# Tuning a minibinder against a ChsH2 OB-fold protein

The starting design is a 73-residue minibinder that lays its first helix and the following loop across the target while its third strand pairs with a target strand. The target is a ChsH2 C-terminal OB-fold domain-containing protein from Pseudomonadota. All structures and binding effects here come from computation, with no experiments behind them.

Target sequence: MGIPIYPPKIEDPLFQGYYDGLEAGELRITADAETGEWIWYPPEVIPGKPDAVLEWRPVSPEGSAYSFTTVIRSLLPGDHKAEVPFTVVLFEPDDAPGVRVPGLLIDADGIEPRCGMRLRFRAVQAGDHKIASFAPLA

Starting binder: GLTEDELEAIVAAVYVYYHGSPPPANAIEELFGSESARLDAIAFQDDDGNRNALVHYSDEEYDDIFIQFLRAN

Backbone model:
């Protein structure tokens, strides 16, 4: 498959809405269900509001790279070897400024990653499940 | 040392790699509180002058060391 990550932890109840979104082809992030305020990164409880409900809501699939890092070498032996190099971007959706959603950079052969680079979200298959990835928009 | 933006990118990449998801808020809070038990990272400059991080990630399931190329302009 060529996807360089471990199988997704789809059983994590904190991220159920995130994975449901990926299966539906959507990038979802958490918001206060009453106010609509984006709450990112997802907490188990909103600080100071223990009774508030978080909802996973879709964001724009278009946005830009806030930052990135490239894993270039894995140093430990084991059954699973990282397929290096691979790049993770922090994606800022156009309709949720200040939110930074990580995912794999894909379809960027011959393109040097840069901050501000325009990206489009894609839900891609990794084994039996989907993960978040981002491709250059242009 | 590593900047906050660099630390955020490092921990996010680790979570994508091992979990397939963003980090939860407490993983971020641990990093910025300088109390992370599961992630250590040290910046260094490679032979070509590029900024890298040596990253050790450890939890109940995983214990790995990586080299990550940090964003250069």
């Amino acid at each position: 498959m060529g996807i360089p990550i471990y199988p997704p932890k789809i059983e994590d109840p904190l991220f159920q809405g995130y994975y449901d979104g990926l299966e539906a082809g959507e990038l979802r992030i958490t918001a206060d269900a009453e106010t609509g305020e984006w709450i990112w990164y997802p907490p188990e409880v909103i600080p100071g509001k223990p009774d508030a409900v978080l909802e996973w809501r879709p964001v724009s699939p278009e946005g830009s790279a806030y930052s990135f890092t490239t894993v270039i070498r894995s140093l430990l032996p084991g059954d699973h070897k990282a397929e290096v190099p691979f790049t993770v971007v922090l994606f800022e959706p156009d309709d949720a400024p200040g939110v930074r959603v990580p995912g794999l950079l894909i379809d960027a052969d011959g393109i040097e990653p840069r901050c501000g680079m325009r990206l489009r979200f894609r839900a891609v298959q990794a084994g039996d499940h989907k993960i978040a990835s981002f491709a250059p928009l242009a | 040392g590593l900047t906050e933006d660099e630390l955020e990118a490092i921990v996010a990449a680790v979570y994508v790699y091992y979990h397939g998801s963003p980090p939860p808020a407490n993983a971020i809070e641990e990093l910025f509180g300088s109390e992370s038990a599961r992630l250590d990272a040290i910046a260094f400059q490679d032979d070509d002058g590029n900024r890298n991080a040596l990253v050790h990630y450890s939890d109940e399931e995983y214990d790995d060391i990586f080299i990550q190329f940090l964003r250069a302009n």

Mutations always refer to the binder, and each round is compared with the parent sequence, meaning the best design so far.

## Round 1: Tyr17Phe

Tyr17Phe is expected to make little difference, so it is not kept. Without its hydroxyl, this helix residue still lies against target Ile5, Ala82 and Phe86, though it loses contact with target Tyr6, including a backbone hydrogen bond. The hydroxyl looks dispensable.

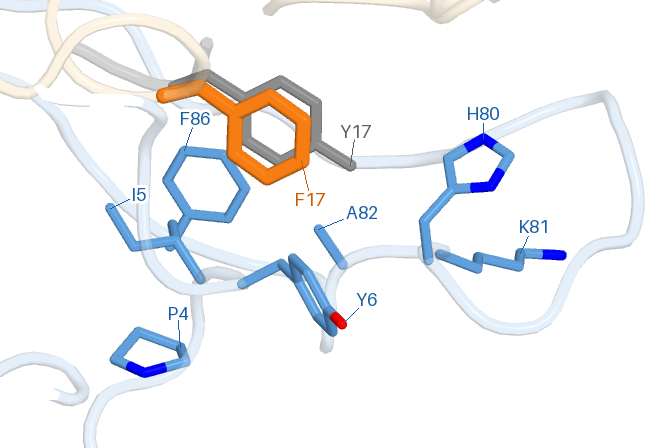
Tyr17Phe, with the old side chain in gray, the new one in orange, and target residues including Ile5, Tyr6 and Phe86 in blue. Each close-up shows one of several predicted models, with close polar atoms joined by dashes; the text follows the consensus of the predictions, so the two can differ.

## Round 2: Tyr18Ile

Tyr18Ile should leave predicted binding about the same, and the parent sequence stands. The binder's tyrosine rests against target Tyr6, whereas isoleucine finds no steady partner. New contacts from neighboring binder Tyr17 to target Ser74 and Leu76 may compensate.

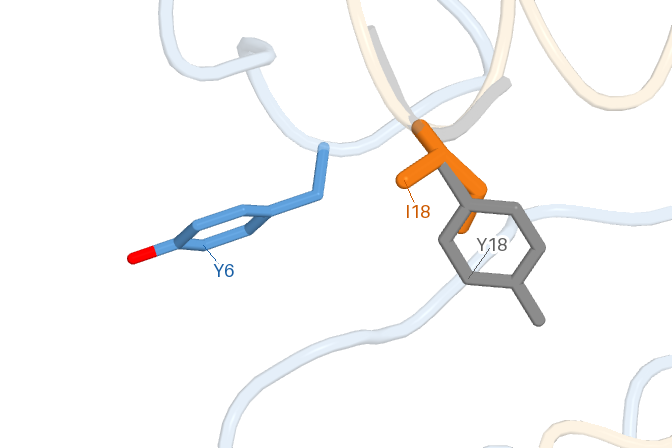
Tyr18Ile beside target Tyr6.

## Round 3: Ile65Leu

No real change is expected from Ile65Leu, so isoleucine stays. Leucine preserves this strand position's backbone hydrogen bond and packing with target Leu75 and also reaches target Leu76. Either aliphatic shape seems to suit this greasy spot.

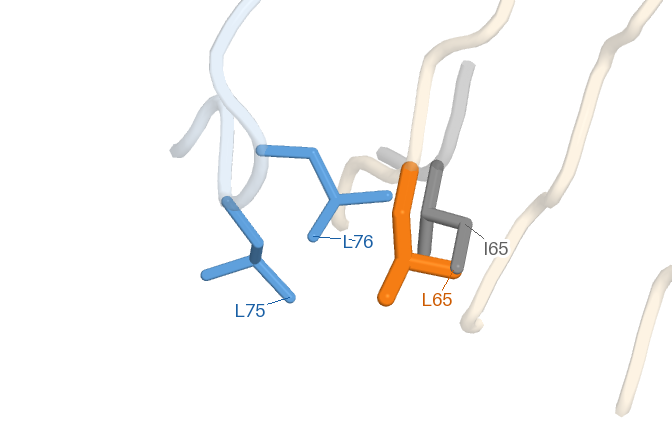
Ile65Leu with target Leu75 and Leu76.

## Round 4: Asp63Trp

Asp63Trp is expected to hurt badly and is dropped. Early in the pairing strand, aspartate only grazes target Leu76. Tryptophan settles against target Leu75, but the binder shifts and its Val16 loses target Val88 and Leu104. Accommodating the large ring may cost the helix its fit.

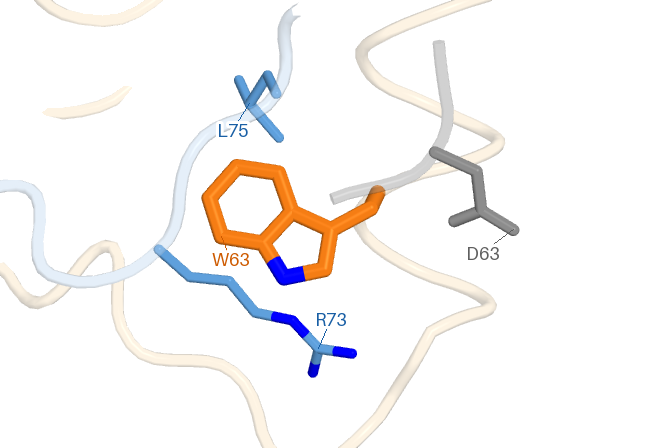
Asp63Trp near target Arg73 and Leu75, with the old binder overlaid on the new pose.

## Round 5: Glu8Tyr + His19Arg

Glu8Tyr + His19Arg is expected to hurt a great deal and is discarded. Binder Glu8 forms a salt bridge with target Arg100 and a hydrogen bond with target Tyr41; tyrosine retains only the contact with target Leu90. At the helix's far end, arginine loses the backbone hydrogen bond to target Tyr19. The missing charge pair is a plausible cause, but neither mutation is tested alone.

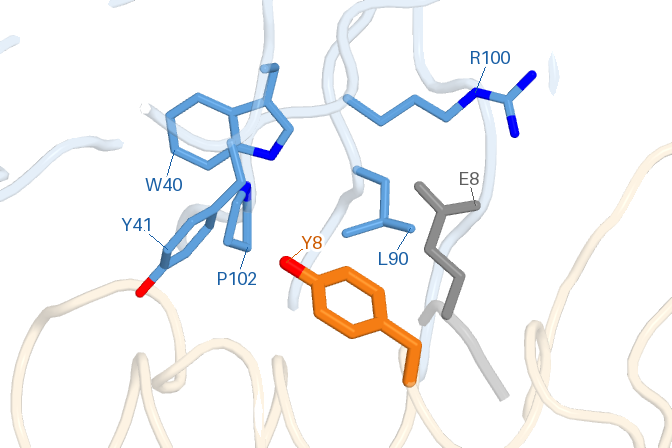
Glu8Tyr among target Tyr41, Leu90 and Arg100.

## Round 6: Tyr17His

The expected effect of Tyr17His is neutral, and it is not adopted. Histidine keeps the backbone bond to target Tyr6 and the contacts with target Ala82 and Phe86. It trades packing against target Ile5 for a hydrogen bond to the backbone of target Pro4, so a smaller, polar ring appears acceptable.

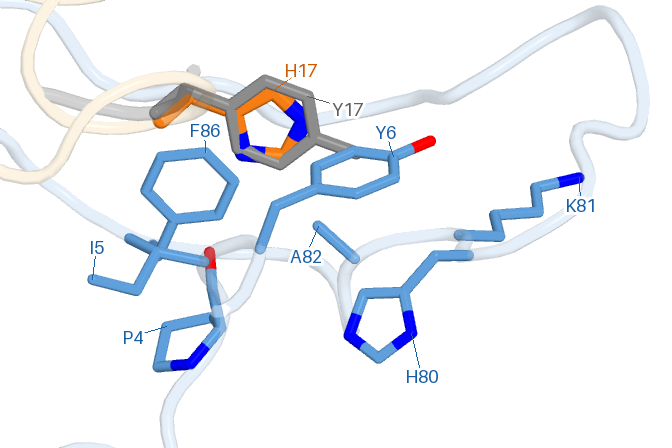
Tyr17His near target Pro4, Tyr6, Ala82 and Phe86.

## Round 7: Pro22Val + Pro23Gln

Pro22Val + Pro23Gln is expected to hurt, so both loop prolines stay. Valine still sits among target Phe15, Tyr18, Trp40 and Pro102, and glutamine adds a backbone hydrogen bond to target Tyr41. Since the local contacts survive, the prolines may matter because their rings restrain the loop.

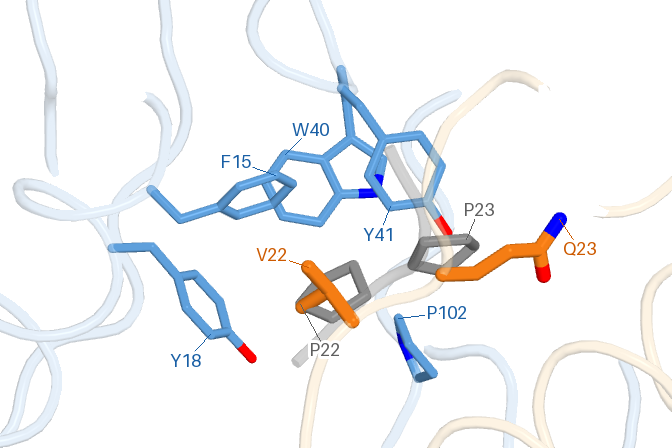
Pro22Val + Pro23Gln against target Phe15, Tyr18, Trp40 and Tyr41.

## Round 8: Tyr17Ile + Ser21Trp

Together, Tyr17Ile + Ser21Trp is expected to hurt, and neither is kept. Isoleucine exchanges target Ile5 and Ala82 for Val71 and Leu76, while tryptophan extends the loop's reach to target Lys9 and Tyr19. Binder His19 and Tyr62 lose hydrogen bonds to those same residues, which the extra bulk may not repay.

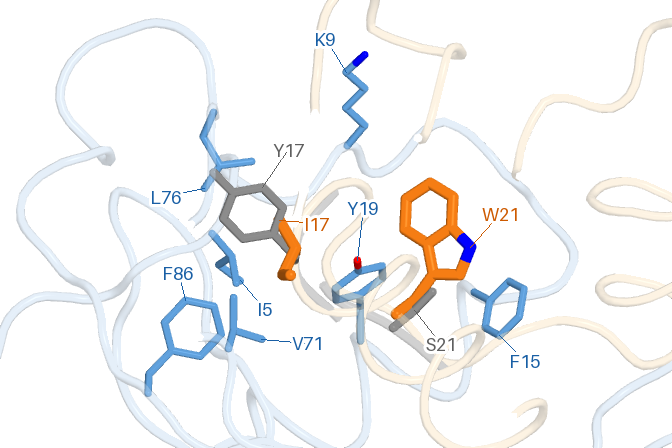
Tyr17Ile + Ser21Trp with target Lys9, Tyr19, Val71 and Leu76.

## Round 9: Ile65Pro

Ile65Pro is expected to hurt severely and is set aside. The backbone hydrogen bond and packing with target Leu75 disappear, and the binder moves. Proline has no amide hydrogen and fits poorly in a paired strand, which probably explains why it fails where leucine is tolerated.

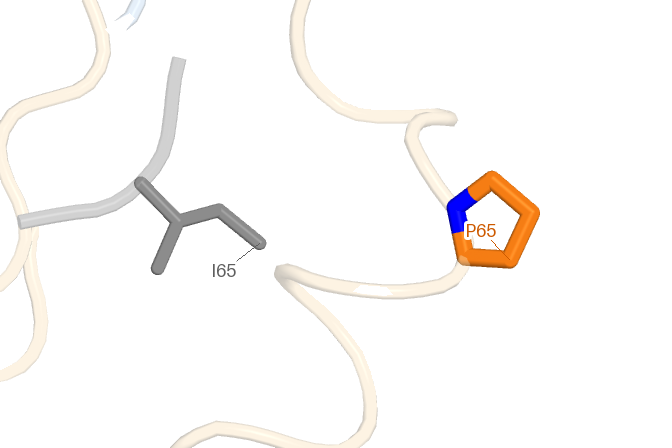
Ile65Pro, with the old binder overlaid on the new pose and no target residue near enough to draw.

## Round 10: Glu61Asn

Glu61Asn is expected neither to help nor to hurt, leaving the parent sequence in place. This loop residue gives up its salt bridge to target Lys9 and has no steady contact afterward. That charge pair apparently contributes little, as is common when water competes for the charges.

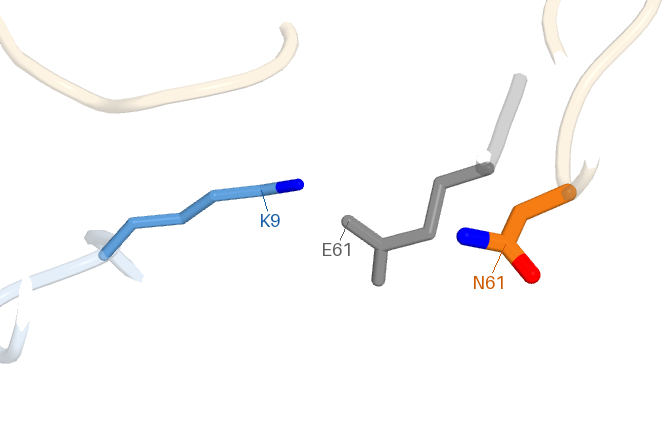
Glu61Asn beside target Lys9.

## Round 11: Ser21Gly + Gln68Arg

With Ser21Gly + Gln68Arg, expected binding hardly moves, and the pair is not retained. Glycine gives up serine's packing against target Phe15 and Tyr18. On the strand, arginine replaces a hydrogen bond to target Thr69 with a backbone bond to Thr70, and leans on target Ile72 instead of Val71. Gains and losses may cancel.

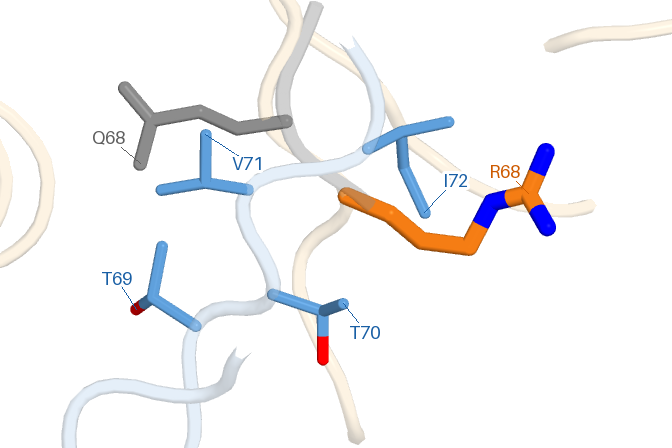
Gln68Arg along target Thr69, Thr70, Val71 and Ile72.

## Round 12: Gly20Trp + Phe69His

Gly20Trp + Phe69His is expected to hurt and goes no further. Tryptophan reaches target Ile3, Pro4, Ala126 and Ile131 from a loop position that previously made only glancing contact. Histidine, however, loses the strand's backbone bonds to target Thr69 and Thr70. Looser pairing or the loss of glycine's flexibility could be responsible.

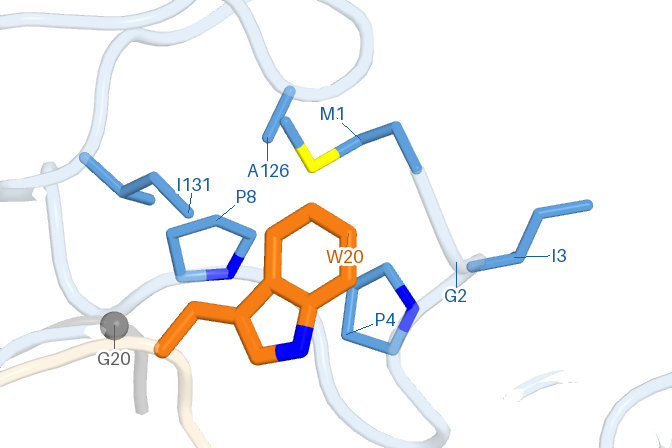
Gly20Trp near target Ile3, Pro4, Ala126 and Ile131.

## Round 13: Tyr17Gln + Phe69Val

Tyr17Gln + Phe69Val is expected to help, and the result becomes the parent sequence. Glutamine keeps the backbone bond to target Tyr6 and still touches target Phe86. Valine holds the backbone bond to target Thr70 and adds packing against target Ile72. Its branched side chain generally suits strands, though the gain cannot be assigned to either mutation alone.

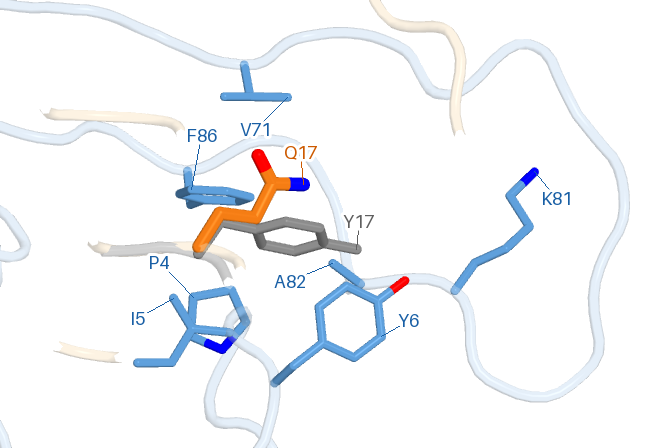
Tyr17Gln near target Ile5, Tyr6 and Phe86.

## Round 14: His19Tyr + Ile42Glu

His19Tyr + Ile42Glu is expected to hurt, so the pair is dropped. Tyrosine maintains contact with target Lys9 and Tyr19, while the backbone bond to that lysine passes to binder Tyr18. Position 42, in the binder's first strand, has no steady target contact before or after, so a charge there might instead disturb the binder's own fold.

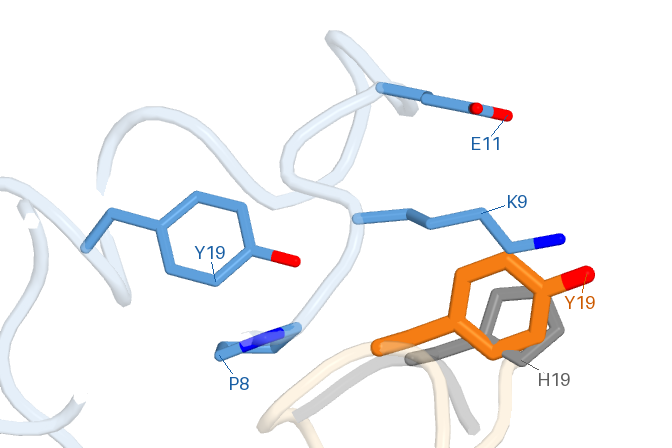
His19Tyr with target Pro8, Lys9, Glu11 and Tyr19.

## Round 15: Ala9Leu + His19Tyr

Ala9Leu + His19Tyr is expected to help, and both mutations enter the parent sequence. Where alanine hardly reaches the target from the helix, leucine nestles against target Ser67, Phe68, Thr69 and Leu90. Tyrosine behaves as in the previous round, and binder Asp59 gains a salt bridge to target Lys9. Better filling by leucine is a reasonable explanation, although it is never tested separately.

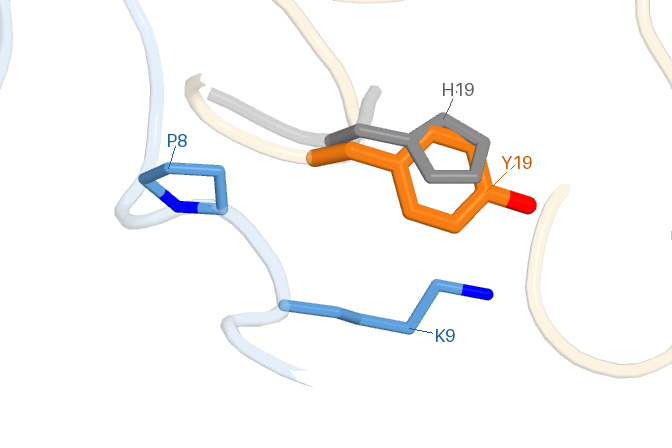
His19Tyr beside target Pro8 and Lys9.

## Round 16: Ser21Ile + Leu70Gln

Ser21Ile + Leu70Gln is expected to hurt sharply and is rejected. Isoleucine touches the same target aromatics as serine, and glutamine gains a backbone bond to target Phe68. Elsewhere, backbone-mediated bonds to target Lys9, Tyr19 and Leu75 vanish. The local contacts do not explain the drop, but those wider losses might.

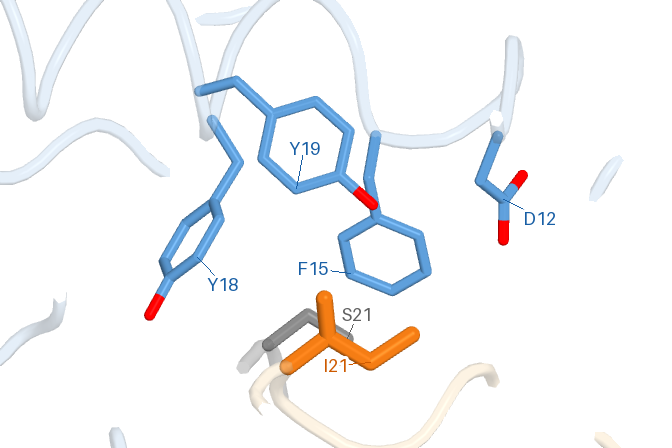
Ser21Ile among target Phe15, Tyr18 and Tyr19.

## Round 17: Asp63Trp + Ile65Phe

Asp63Trp + Ile65Phe is expected to hurt greatly, and the parent sequence stays. Tryptophan finds no lasting contact, while phenylalanine touches target Leu75 without the backbone bond. Binder Ile67 also loses its bond to target Arg73, suggesting a loosening strand. Asp63Trp is damaging alone in round 4, so phenylalanine's share is uncertain.

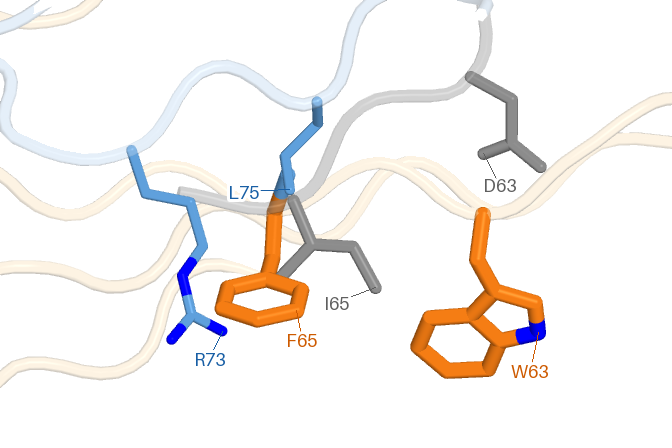
Asp63Trp + Ile65Phe near target Arg73 and Leu75, with the old binder overlaid on the new pose.

## Round 18: Phe66Tyr

Phe66Tyr is expected to help and is carried forward. Both rings rest on target Val71, and the only added contact is a distant one, between binder Pro23 and target Pro102. The hydroxyl may suit a partly exposed strand position, but the contacts give no clear reason.

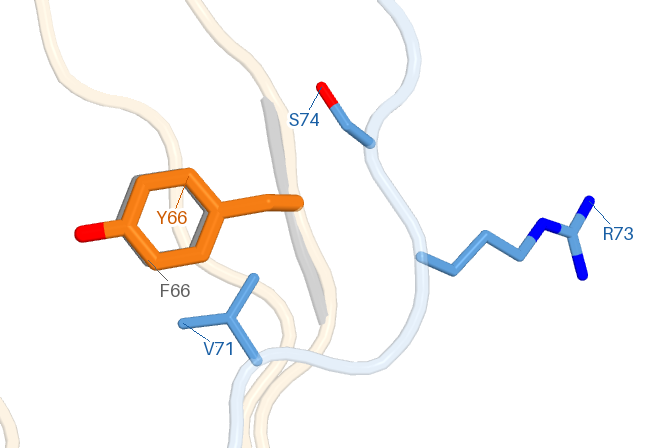
Phe66Tyr beside target Val71, Arg73 and Ser74.

## Round 19: Pro22Trp + Pro23Trp

Pro22Trp + Pro23Trp is expected to hurt heavily and is not kept. Position 22 retains target Phe15 but loses target Tyr18, Trp40 and Pro102, and position 23 holds only target Tyr41. The binder shifts, suggesting that these large rings cannot fit where the compact prolines do.

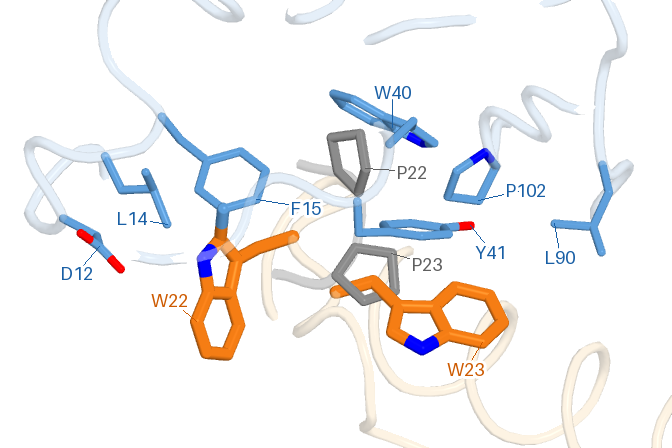
Pro22Trp + Pro23Trp near target Phe15, Trp40, Tyr41 and Pro102.

## The resulting design

The best design carries Ala9Leu + Tyr17Gln + His19Tyr + Phe66Tyr + Phe69Val. It is predicted to be far better than the start, with a confidently modelled interface.

Final binder: GLTEDELELIVAAVYVQYYGSPPPANAIEELFGSESARLDAIAFQDDDGNRNALVHYSDEEYDDIYIQVLRAN

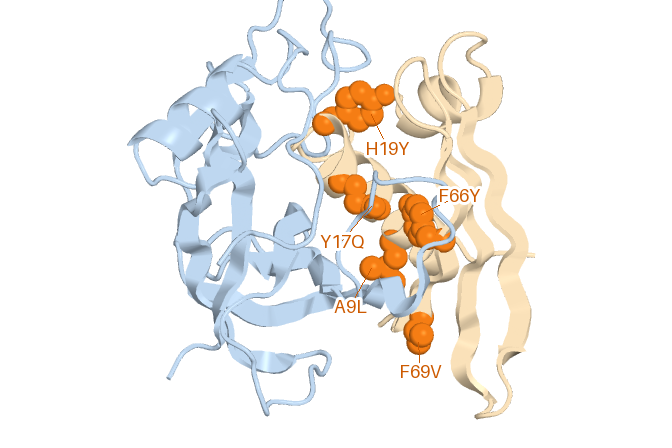
The final complex, with the target in pale blue, the binder in pale orange and the mutated side chains as orange spheres.

## What this target wants

The predictions favor a binder strand whose positions 65, 67, 69 and 71 pair with the target backbone from Phe68 to Leu75. They accept isoleucine or leucine at 65 and prefer tyrosine to phenylalanine at 66. Valine at 69 is favored in combination with glutamine at 17.

On the helix, the best model keeps binder Glu8 against target Arg100 and Tyr41, with nonpolar binder Leu9, Ala12 and Val16 covering target Val88, Leu90, Pro102 and Leu104. Leucine at 9 is favored together with tyrosine at 19, while position 17 tolerates several side chains. In the loop, the predictions favor prolines at 22 and 23 against the target's aromatic patch.

They argue against proline at 65, tryptophan at 63 and replacing both loop prolines. With less certainty, because these mutations come paired with others, they also disfavor bulk at 20 or 21, a charge at 42 and losing the glutamate at 8. Added side-chain contact seldom appears worth disturbing the backbone pairing.